Engineer: What surface does the binder cover? The target is a bacterial aminopyrimidine aminohydrolase: MKVSERLRRDADNIWKRIIEHPFVVELYAGTLPMDKFKFYVLQDYNYLVSAIRNFGIISSRADSVDAMREVIEILYLESESEFKGYEEFLGKLGCTIEDAVNVEPIPVNTSYTSFLLSTSSLKSYAESITSVLPCFWSYAEIAEFHRDKLRENGNRLYTEWASVYLSESYLKLVGKMRGLVDKAGEDFQYKKLKTTFITASRYEYMYWDAVYNTHTRHR

The starting minibinder is: MFFFFLFYELRRLQDAFDSGKSSDEDRKEYERLKKLLNNVDLSSYEERREVAKEIADFILRLSS

Folding the sequences together gives this model.
């Protein structure tokens, strides 16, 4: 059994909660209020910037030149293509990049990004590459679980957003990320990877929960 | 976490196609480009650049 398969099996309880969270259920059903979706997207600026910094750290600590190169390629994707796309996406929501820059990160956003950065800075490469796997992989599993709801989803922005995570392009990237974890974990203490993976998975759940429950009007 | 490259390029392609007249050749090219985007190696700058260029060229042809 590959390390990533074992990690996913051992996280099944928290991943069921992620997949069935009201935010993602309502998003795929087309019933999620737009102000909750806007808030989620605006919060993502801080996460994206932190992810760029974090992949920079991970790449410098990778355990082979090949692994460094693969992580550098992901870093370049995040730092180059993702920012252009993010600004255009904000425009479809009636928001600007300045709105996103000025939003105050909610506590879970700060805690999650701090967890990722501290893991990558202070722990092993195996733990660091494992810590970022849930944020890639859970989006694919959410999409696969809820895909049939999209047929009756009348919100074009939601269906276009969701279709990204059903694409073969995204699934290939998830496979690459899983491959990095499988290789790094072959000769590593499984208990440490499990703790890291489950902690990151809990942050994914808490993030959905926080953006779903935060009051956004005239705060 | 987001993959805004995919969203941006897909939406740009769809908006351009929806705003033009649908010839059989335009529909075939639209479907071909959607398939290219669906299969791009996201970690490859060269592949992303090539798909983005093909989409941009299609958009320009529709506007001329």
């Amino acid at each position: 059994m590959k390390v990533s398969e074992r990690l996913r099996r051992d996280a099944d309880n928290i991943w069921k909660r992620i997949i069935e969270h009201p935010f993602v259920v309502e998003l795929y059903a087309g019933t999620l209020p737009m102000d909750k979706f806007k808030f989620y997207v605006l919060q993502d600026y801080n996460y994206l910037v932190s992810a760029i910094r974090n992949f920079g750290i991970i790449s410098s600590r990778a355990d082979s030149v090949d692994a460094m190169r693969e992580v550098i390629e992901i870093l370049y994707l995040e730092s180059e293509s993702e920012f252009k796309g993010y600004e255009e996406f904000l425009g479809k929501l009636g928001c600007t990049i300045e709105d996103a820059v000025n939003v105050e990160p909610i506590p879970v956003n700060t805690s999650y990004t701090s967890f990722l950065l501290s893991t990558s800075s202070l722990k092993s490469y195996a733990e660091s590459i494992t810590s970022v796997l849930p944020c890639f992989w859970s989006y694919a599993e959410i999409a696969e679980f809820h895909r049939d709801k999209l047929r009756e989803n009348g919100n074009r922005l939601y269906t276009e957003w969701a279709s990204v995570y059903l694409s073969e392009s995204y699934l290939k990237l998830v496979g690459k990320m899983r491959g990095l974890v499988d290789k790094a974990g072959e000769d590593f203490q499984y208990k440490k990877l499990k703790t890291t993976f489950i902690t990151a998975s809990r942050y994914e759940y808490m993030y959905w929960d926080a953006v779903y429950n935060t009051h956004t009007r005239h705060r | 976490m987001f993959f805004f490259f995919l969203f941006y390029e897909l939406r740009r392609l769809q908006d351009a196609f929806d705003s033009g007249k649908s010839s059989d050749e335009d529909r075939k090219e639209y479907e071909r480009l959607k398939k290219l985007l669906n299969n791009v190696d996201l970690s490859s700058y060269e592949e992303r650049r090539e798909v983005a260029k093909e989409i941009a060229d299609f958009i320009l042809r529709l506007s001329s």

Analyst: A mostly helical surface, where aromatic and aliphatic side chains lie among charged ones. Every structure and binding outcome here is a computational prediction, not a measurement. Mutated residues are the binder's, and their partners are the target's.

Engineer: The first round changes arginine 11 to methionine and glycine 20 to serine. What do the originals touch?

Analyst: Arg11 pairs with Glu160 but lies near the positive Lys92 and Arg156; Gly20 has no steady partner. Predicted binding is improved, and this becomes the template, the design that further mutations build on. Met11 still packs against Lys92 and Glu160, probably with less repulsion.

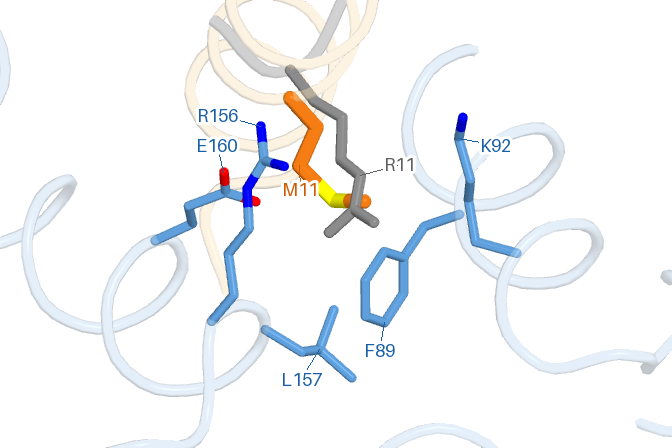
Arginine 11 to methionine near Lys92, Arg156 and Glu160, with the old side chain gray, the new orange and target residues blue. The close-ups each come from a single predicted structure, whose polar contacts are dashed; some don't hold up in repeat predictions, and the text doesn't count them.

Engineer: And leucine 6 to threonine with serine 43 to aspartate?

Analyst: Leu6 rests on Val164 and Ser169, while Ser43 hydrogen-bonds to Lys176. Predicted affinity falls sharply. No reliable pose emerges, so contacts cannot explain it.

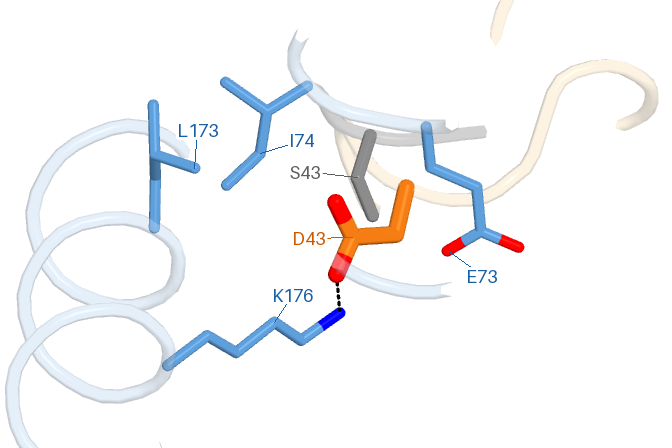
Serine 43 to aspartate near Leu173 and Lys176.

Engineer: What about phenylalanine 3 to aspartate and aspartate 15 to tryptophan?

Analyst: Phe3, in the N-terminal loop, lies against Leu77, Glu82, Phe136, Tyr170 and Leu173. Asp15 forms salt bridges with Lys92 and Arg156. The pair is predicted to weaken binding greatly. Asp3 puts a negative charge beside Glu82 and Trp15 loses both bridges; either could be costly.

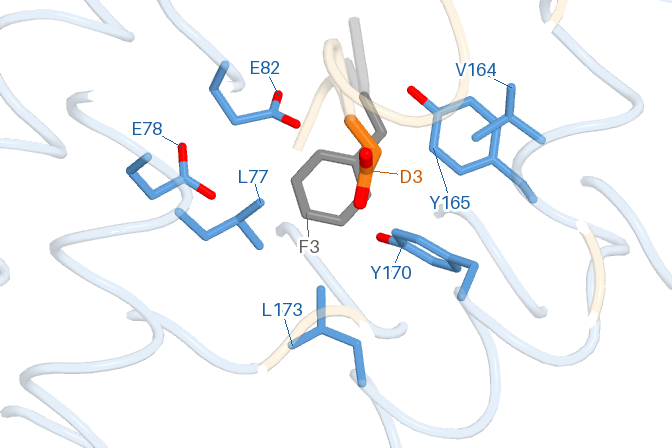
Phenylalanine 3 to aspartate among Leu77, Glu82 and Tyr170.

Engineer: Phenylalanine 2 to glycine, with serine 43 to threonine?

Analyst: Phe2 leans on Trp161, and Ser43 bonds to Lys176. Predicted affinity rises, and both mutations join the template. Thr43 keeps that bond. The Gly2 backbone hydrogen-bonds to Tyr40 and Asp44, while binder Phe4 gains Asp44 and Trp161. Removing the ring may let the loop settle closer.

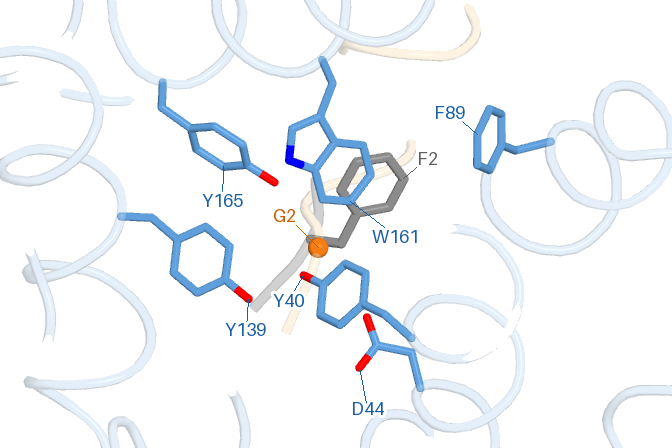
Phenylalanine 2 to glycine near Tyr40, Asp44 and Trp161.

Engineer: How do aspartate 18 to glycine and arginine 48 to lysine fare?

Analyst: Asp18 pairs with Arg156. Arg48, in the third helix, pairs with Glu80, packs on Leu77 and bonds to Ser81. Predicted binding is greatly reduced. Both salt bridges vanish, and Lys48 retains only the Ser81 bond, perhaps because lysine lacks arginine's reach and broad charged tip.

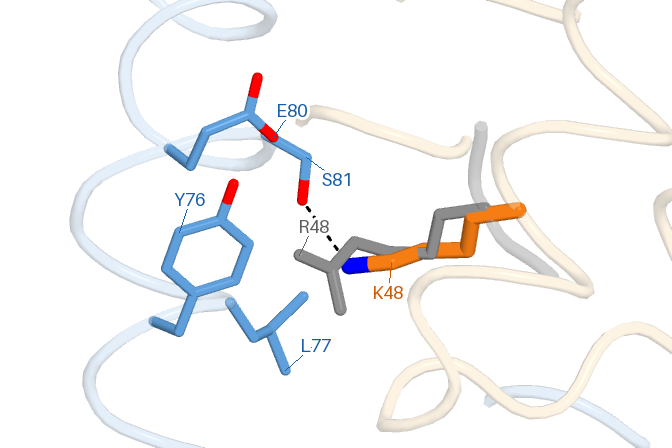
Arginine 48 to lysine beside Leu77, Glu80 and Ser81.

Engineer: Take phenylalanine 5 to valine and leucine 6 to isoleucine.

Analyst: Phe5 touches Ser81, with its backbone bonded to Glu82; Leu6 covers Val164 and Ser169. This is predicted to impair binding. Val5 keeps its contacts, but Ile6 loses Ser169 and binder Phe4 leaves Asp44 and Trp161. Two beta-branched residues may suit the start of this helix poorly.

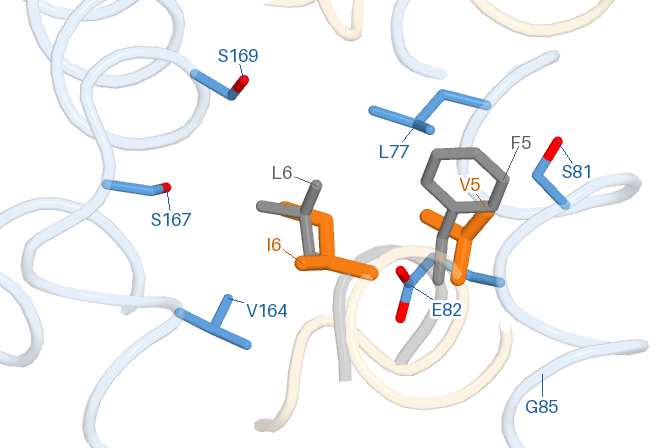
Phenylalanine 5 to valine and leucine 6 to isoleucine near Ser81, Glu82, Val164 and Ser169.

Engineer: Phenylalanine 4 to aspartate, plus leucine 6 to alanine?

Analyst: Phe4 nestles among Asp44, Gly85, Tyr86, Phe89 and Trp161, with Leu6 on Val164 and Ser169. Predicted affinity falls steeply. Asp4 bonds instead to the target backbone from Phe83 to Tyr86, and Ala6 only grazes Val164. Those bonds probably cannot replace the hydrophobic packing.

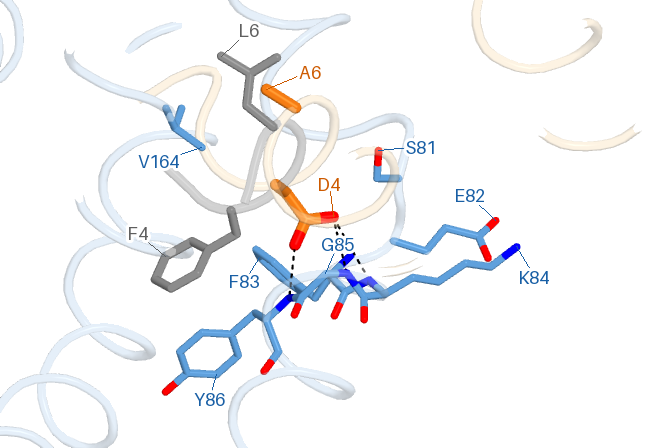
Phenylalanine 4 to aspartate and leucine 6 to alanine near Phe83, Gly85, Tyr86 and Val164.

Engineer: What of leucine 6 to methionine and asparagine 38 to lysine?

Analyst: Leu6 has those same two partners. Asn38, in the second helix, lies along Ser167 to Ser169, its side chain bonded to the Glu168 backbone. Predicted binding is reduced. Met6 keeps both partners, while Lys38 loses that side-chain bond, a plausible cause.

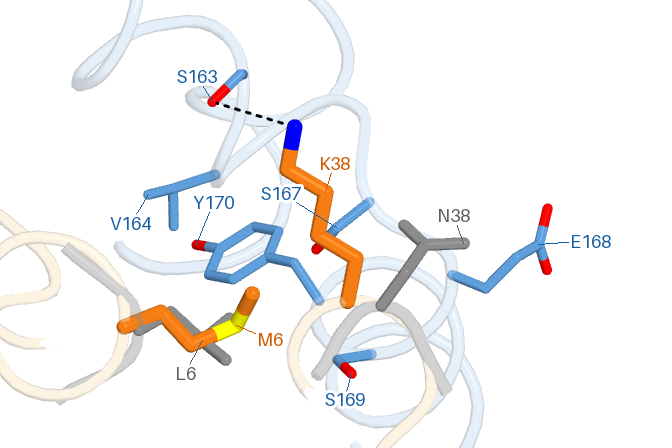
Leucine 6 to methionine and asparagine 38 to lysine near Val164, Glu168 and Ser169.

Engineer: And leucine 37 to tyrosine with aspartate 41 to serine?

Analyst: The Leu37 backbone bonds to Ser169, and Asp41 pairs with Lys176. These are predicted to weaken binding severely. Tyr37 keeps its bond, but Ser41 has no lasting contact, and binder Asp15 loses Arg156. The missing salt bridges may contribute.

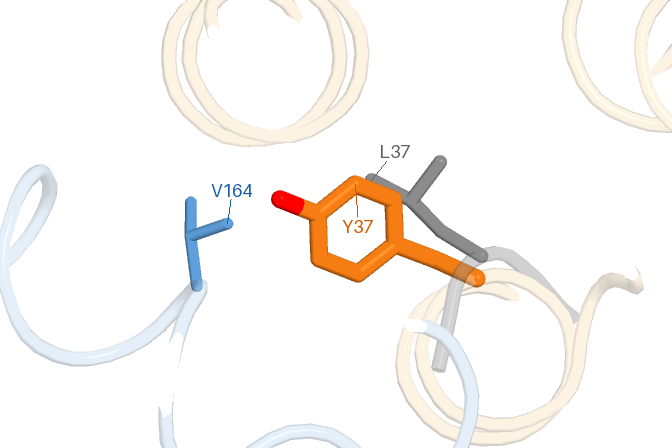
Leucine 37 to tyrosine, shown with Val164.

Engineer: Phenylalanine 5 to leucine and leucine 6 to phenylalanine?

Analyst: The originals meet Ser81 and Glu82, and Val164 and Ser169, respectively. Predicted affinity falls a long way. Phe6 keeps its partners, but Leu5 loses the Glu82 backbone bond and binder Phe4 leaves Trp161, suggesting a shifted helix.

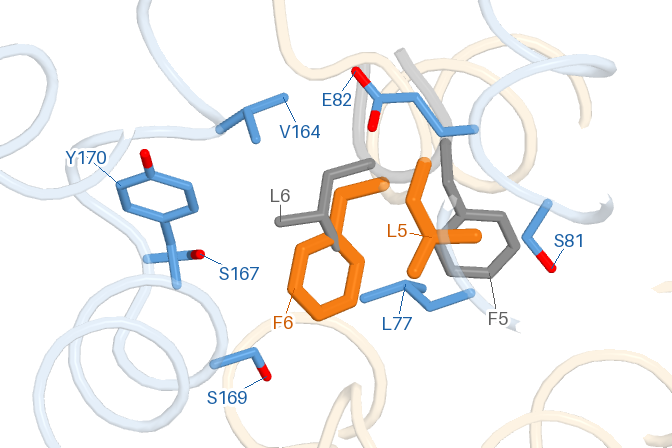
Phenylalanine 5 to leucine and leucine 6 to phenylalanine near Ser81, Glu82 and Val164.

Engineer: How about glycine 2 to alanine and asparagine 38 to glutamate?

Analyst: Gly2 bonds to Tyr40 and Asp44, and Asn38 to Glu168. Together they are predicted to impair binding. Ala2 loses both bonds, so the loop may need glycine's flexibility. Glu38, like lysine, lacks asparagine's side-chain bond.

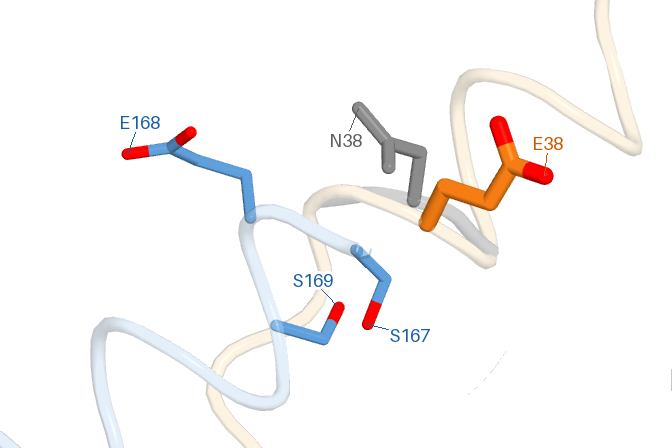
Asparagine 38 to glutamate beside Ser167, Glu168 and Ser169.

Engineer: Phenylalanine 7 to leucine, with glutamine 14 to asparagine?

Analyst: Phe7 packs against Phe89, Leu157, Glu160 and Trp161, and Gln14 against Glu160. The round is predicted to strengthen binding, so the template takes both. Leu7 trades Leu157 for Val164, and Asn14 hydrogen-bonds to Glu160. Either a better aliphatic fit or the new bond could be responsible.

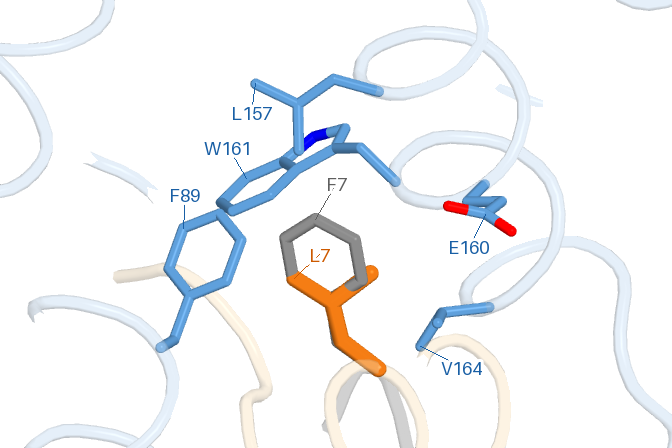
Phenylalanine 7 to leucine among Phe89, Trp161 and Val164.

Engineer: What happens with methionine 1 to phenylalanine and phenylalanine 4 to arginine?

Analyst: Met1 contacts Asp44, Tyr47 and Leu48, and its backbone bonds to Tyr139. Phe4 sits by Tyr86, Phe89 and Trp161. Predicted binding is reduced. Phe1 reaches Cys135 and Phe136, but Arg4 moves to Leu48 and Glu78, and binder Gly2 loses its bonds. The aromatic patch seems unsuited to a charge.

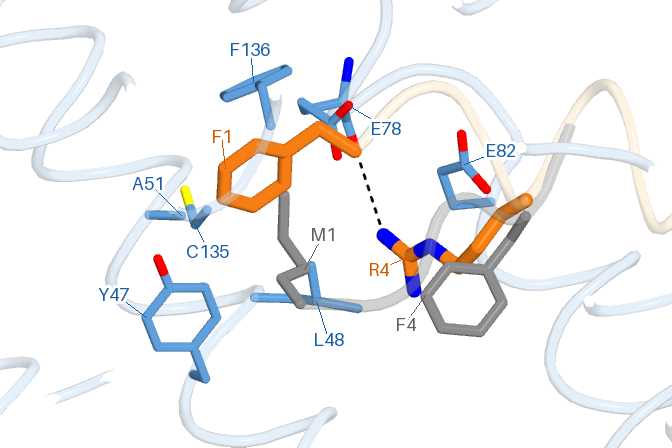
Methionine 1 to phenylalanine and phenylalanine 4 to arginine near Tyr47, Leu48 and Glu78, with the old binder overlaid on the new pose.

Engineer: Tyrosine 45 to arginine and glutamate 54 to glutamine?

Analyst: Tyr45 lies on Tyr76 and Glu80; Glu54 has no stable partner. Predicted binding is essentially unchanged, and the template stays. Arg45 still meets Tyr76, so the ring appears dispensable.

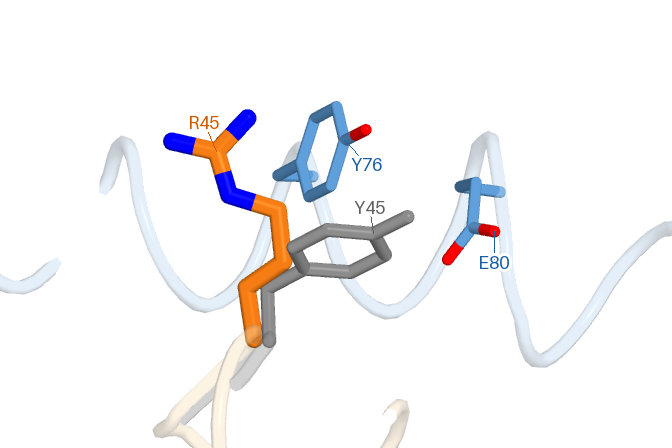
Tyrosine 45 to arginine beside Tyr76 and Glu80.

Engineer: And phenylalanine 3 to alanine with tyrosine 8 to arginine?

Analyst: Phe3 touches Leu77, Glu82, Val164, Tyr165, Tyr170 and Leu173, and Tyr8 touches Glu88. Predicted affinity holds about level, so neither is kept. Ala3 retains Val164, Tyr165 and Tyr170, Arg8 packs on Gly85 and Glu88, and binder Arg12 gains a salt bridge to Glu88. Gains may offset losses, or charge may matter more than size at position 3.

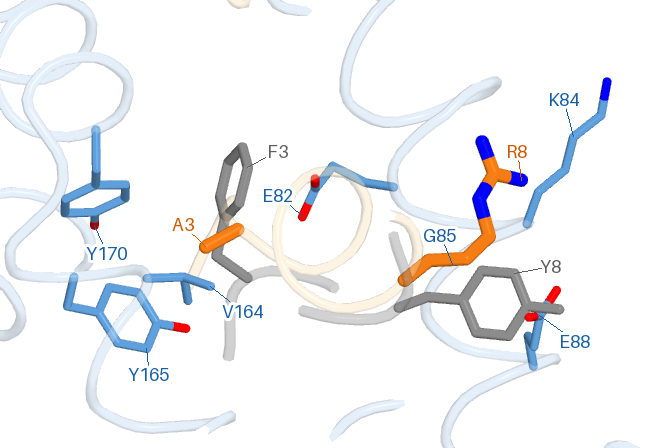
Phenylalanine 3 to alanine and tyrosine 8 to arginine near Glu88, Tyr165 and Tyr170.

Engineer: Leucine 7 to valine and aspartate 18 to serine?

Analyst: Leu7 contacts Phe89, Glu160, Trp161 and Val164, while Asp18 pairs with Arg156. Predicted binding barely moves, leaving the template as it is. Val7 keeps the hydrophobic partners, and Ser18 just brushes Arg156. That bridge looks expendable, which casts suspicion on the earlier Arg48 mutation.

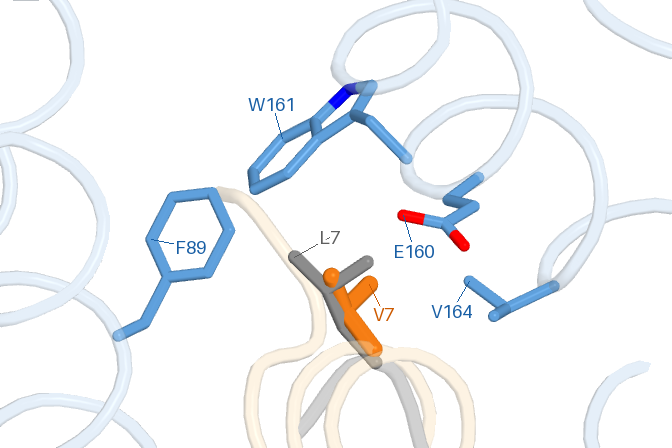
Leucine 7 to valine near Phe89, Trp161 and Val164.

Engineer: What about tyrosine 8 to alanine and leucine 37 to aspartate?

Analyst: Tyr8 rests on Glu88, and the Leu37 backbone bonds to Ser169. Predicted affinity falls. Both contacts survive, but binder Phe4 loses Trp161 and binder Asn38 its side-chain bond to Glu168. Leu37 may support the binder's shape, though the cause is unclear.

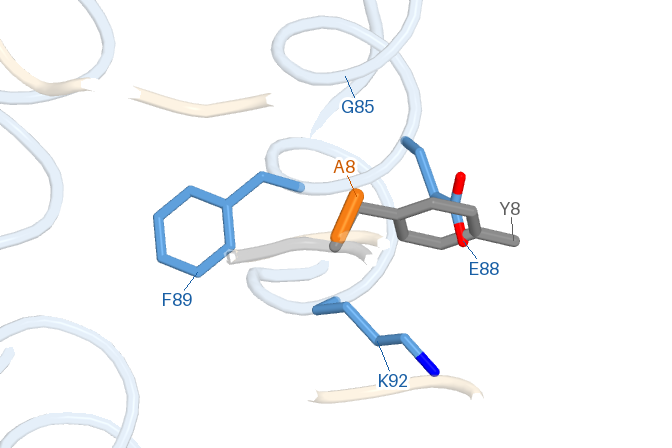
Tyrosine 8 to alanine near Gly85 and Glu88.

Engineer: Which design comes out best?

Analyst: The template carrying Gly2, Leu7, Met11, Asn14, Ser20 and Thr43. Its predicted binding is greatly improved over the start, with a confidently modelled interface: MGFFFLLYELMRLNDAFDSSKSSDEDRKEYERLKKLLNNVDLTSYEERREVAKEIADFILRLSS

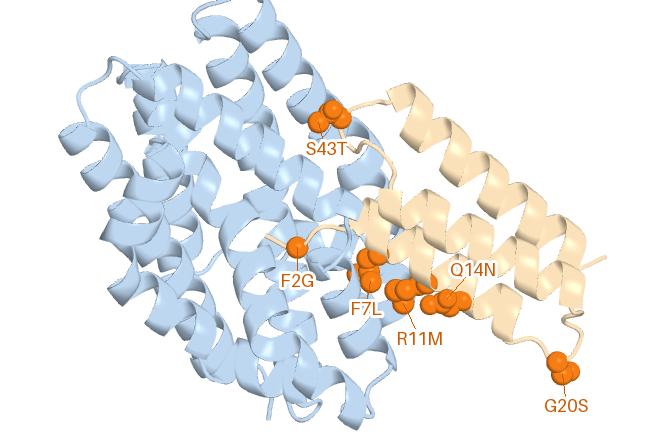
The final complex, with the target pale blue, the binder pale orange and side chains that differ from the start as orange spheres.

Engineer: So what does this target want from a binder?

Analyst: Mutations come in pairs, so each preference is an inference. The predictions favor glycine at binder position 2, phenylalanine at 4 against Tyr86, Phe89 and Trp161, and phenylalanine and leucine at 5 and 6. Position 7 suits an aliphatic side chain, and 11 an uncharged one such as methionine.

Around that core, they favor binder Asn14 toward Glu160, Asp15 toward Lys92 and Arg156, Asn38 on the Glu168 backbone, Asp41 and Thr43 toward Lys176, and Arg48 toward Glu80. Binder positions 8, 18 and 45 look more forgiving. The changes to avoid are a charge at 4, an acid at 3, and replacing Leu6, Leu37 or Asn38.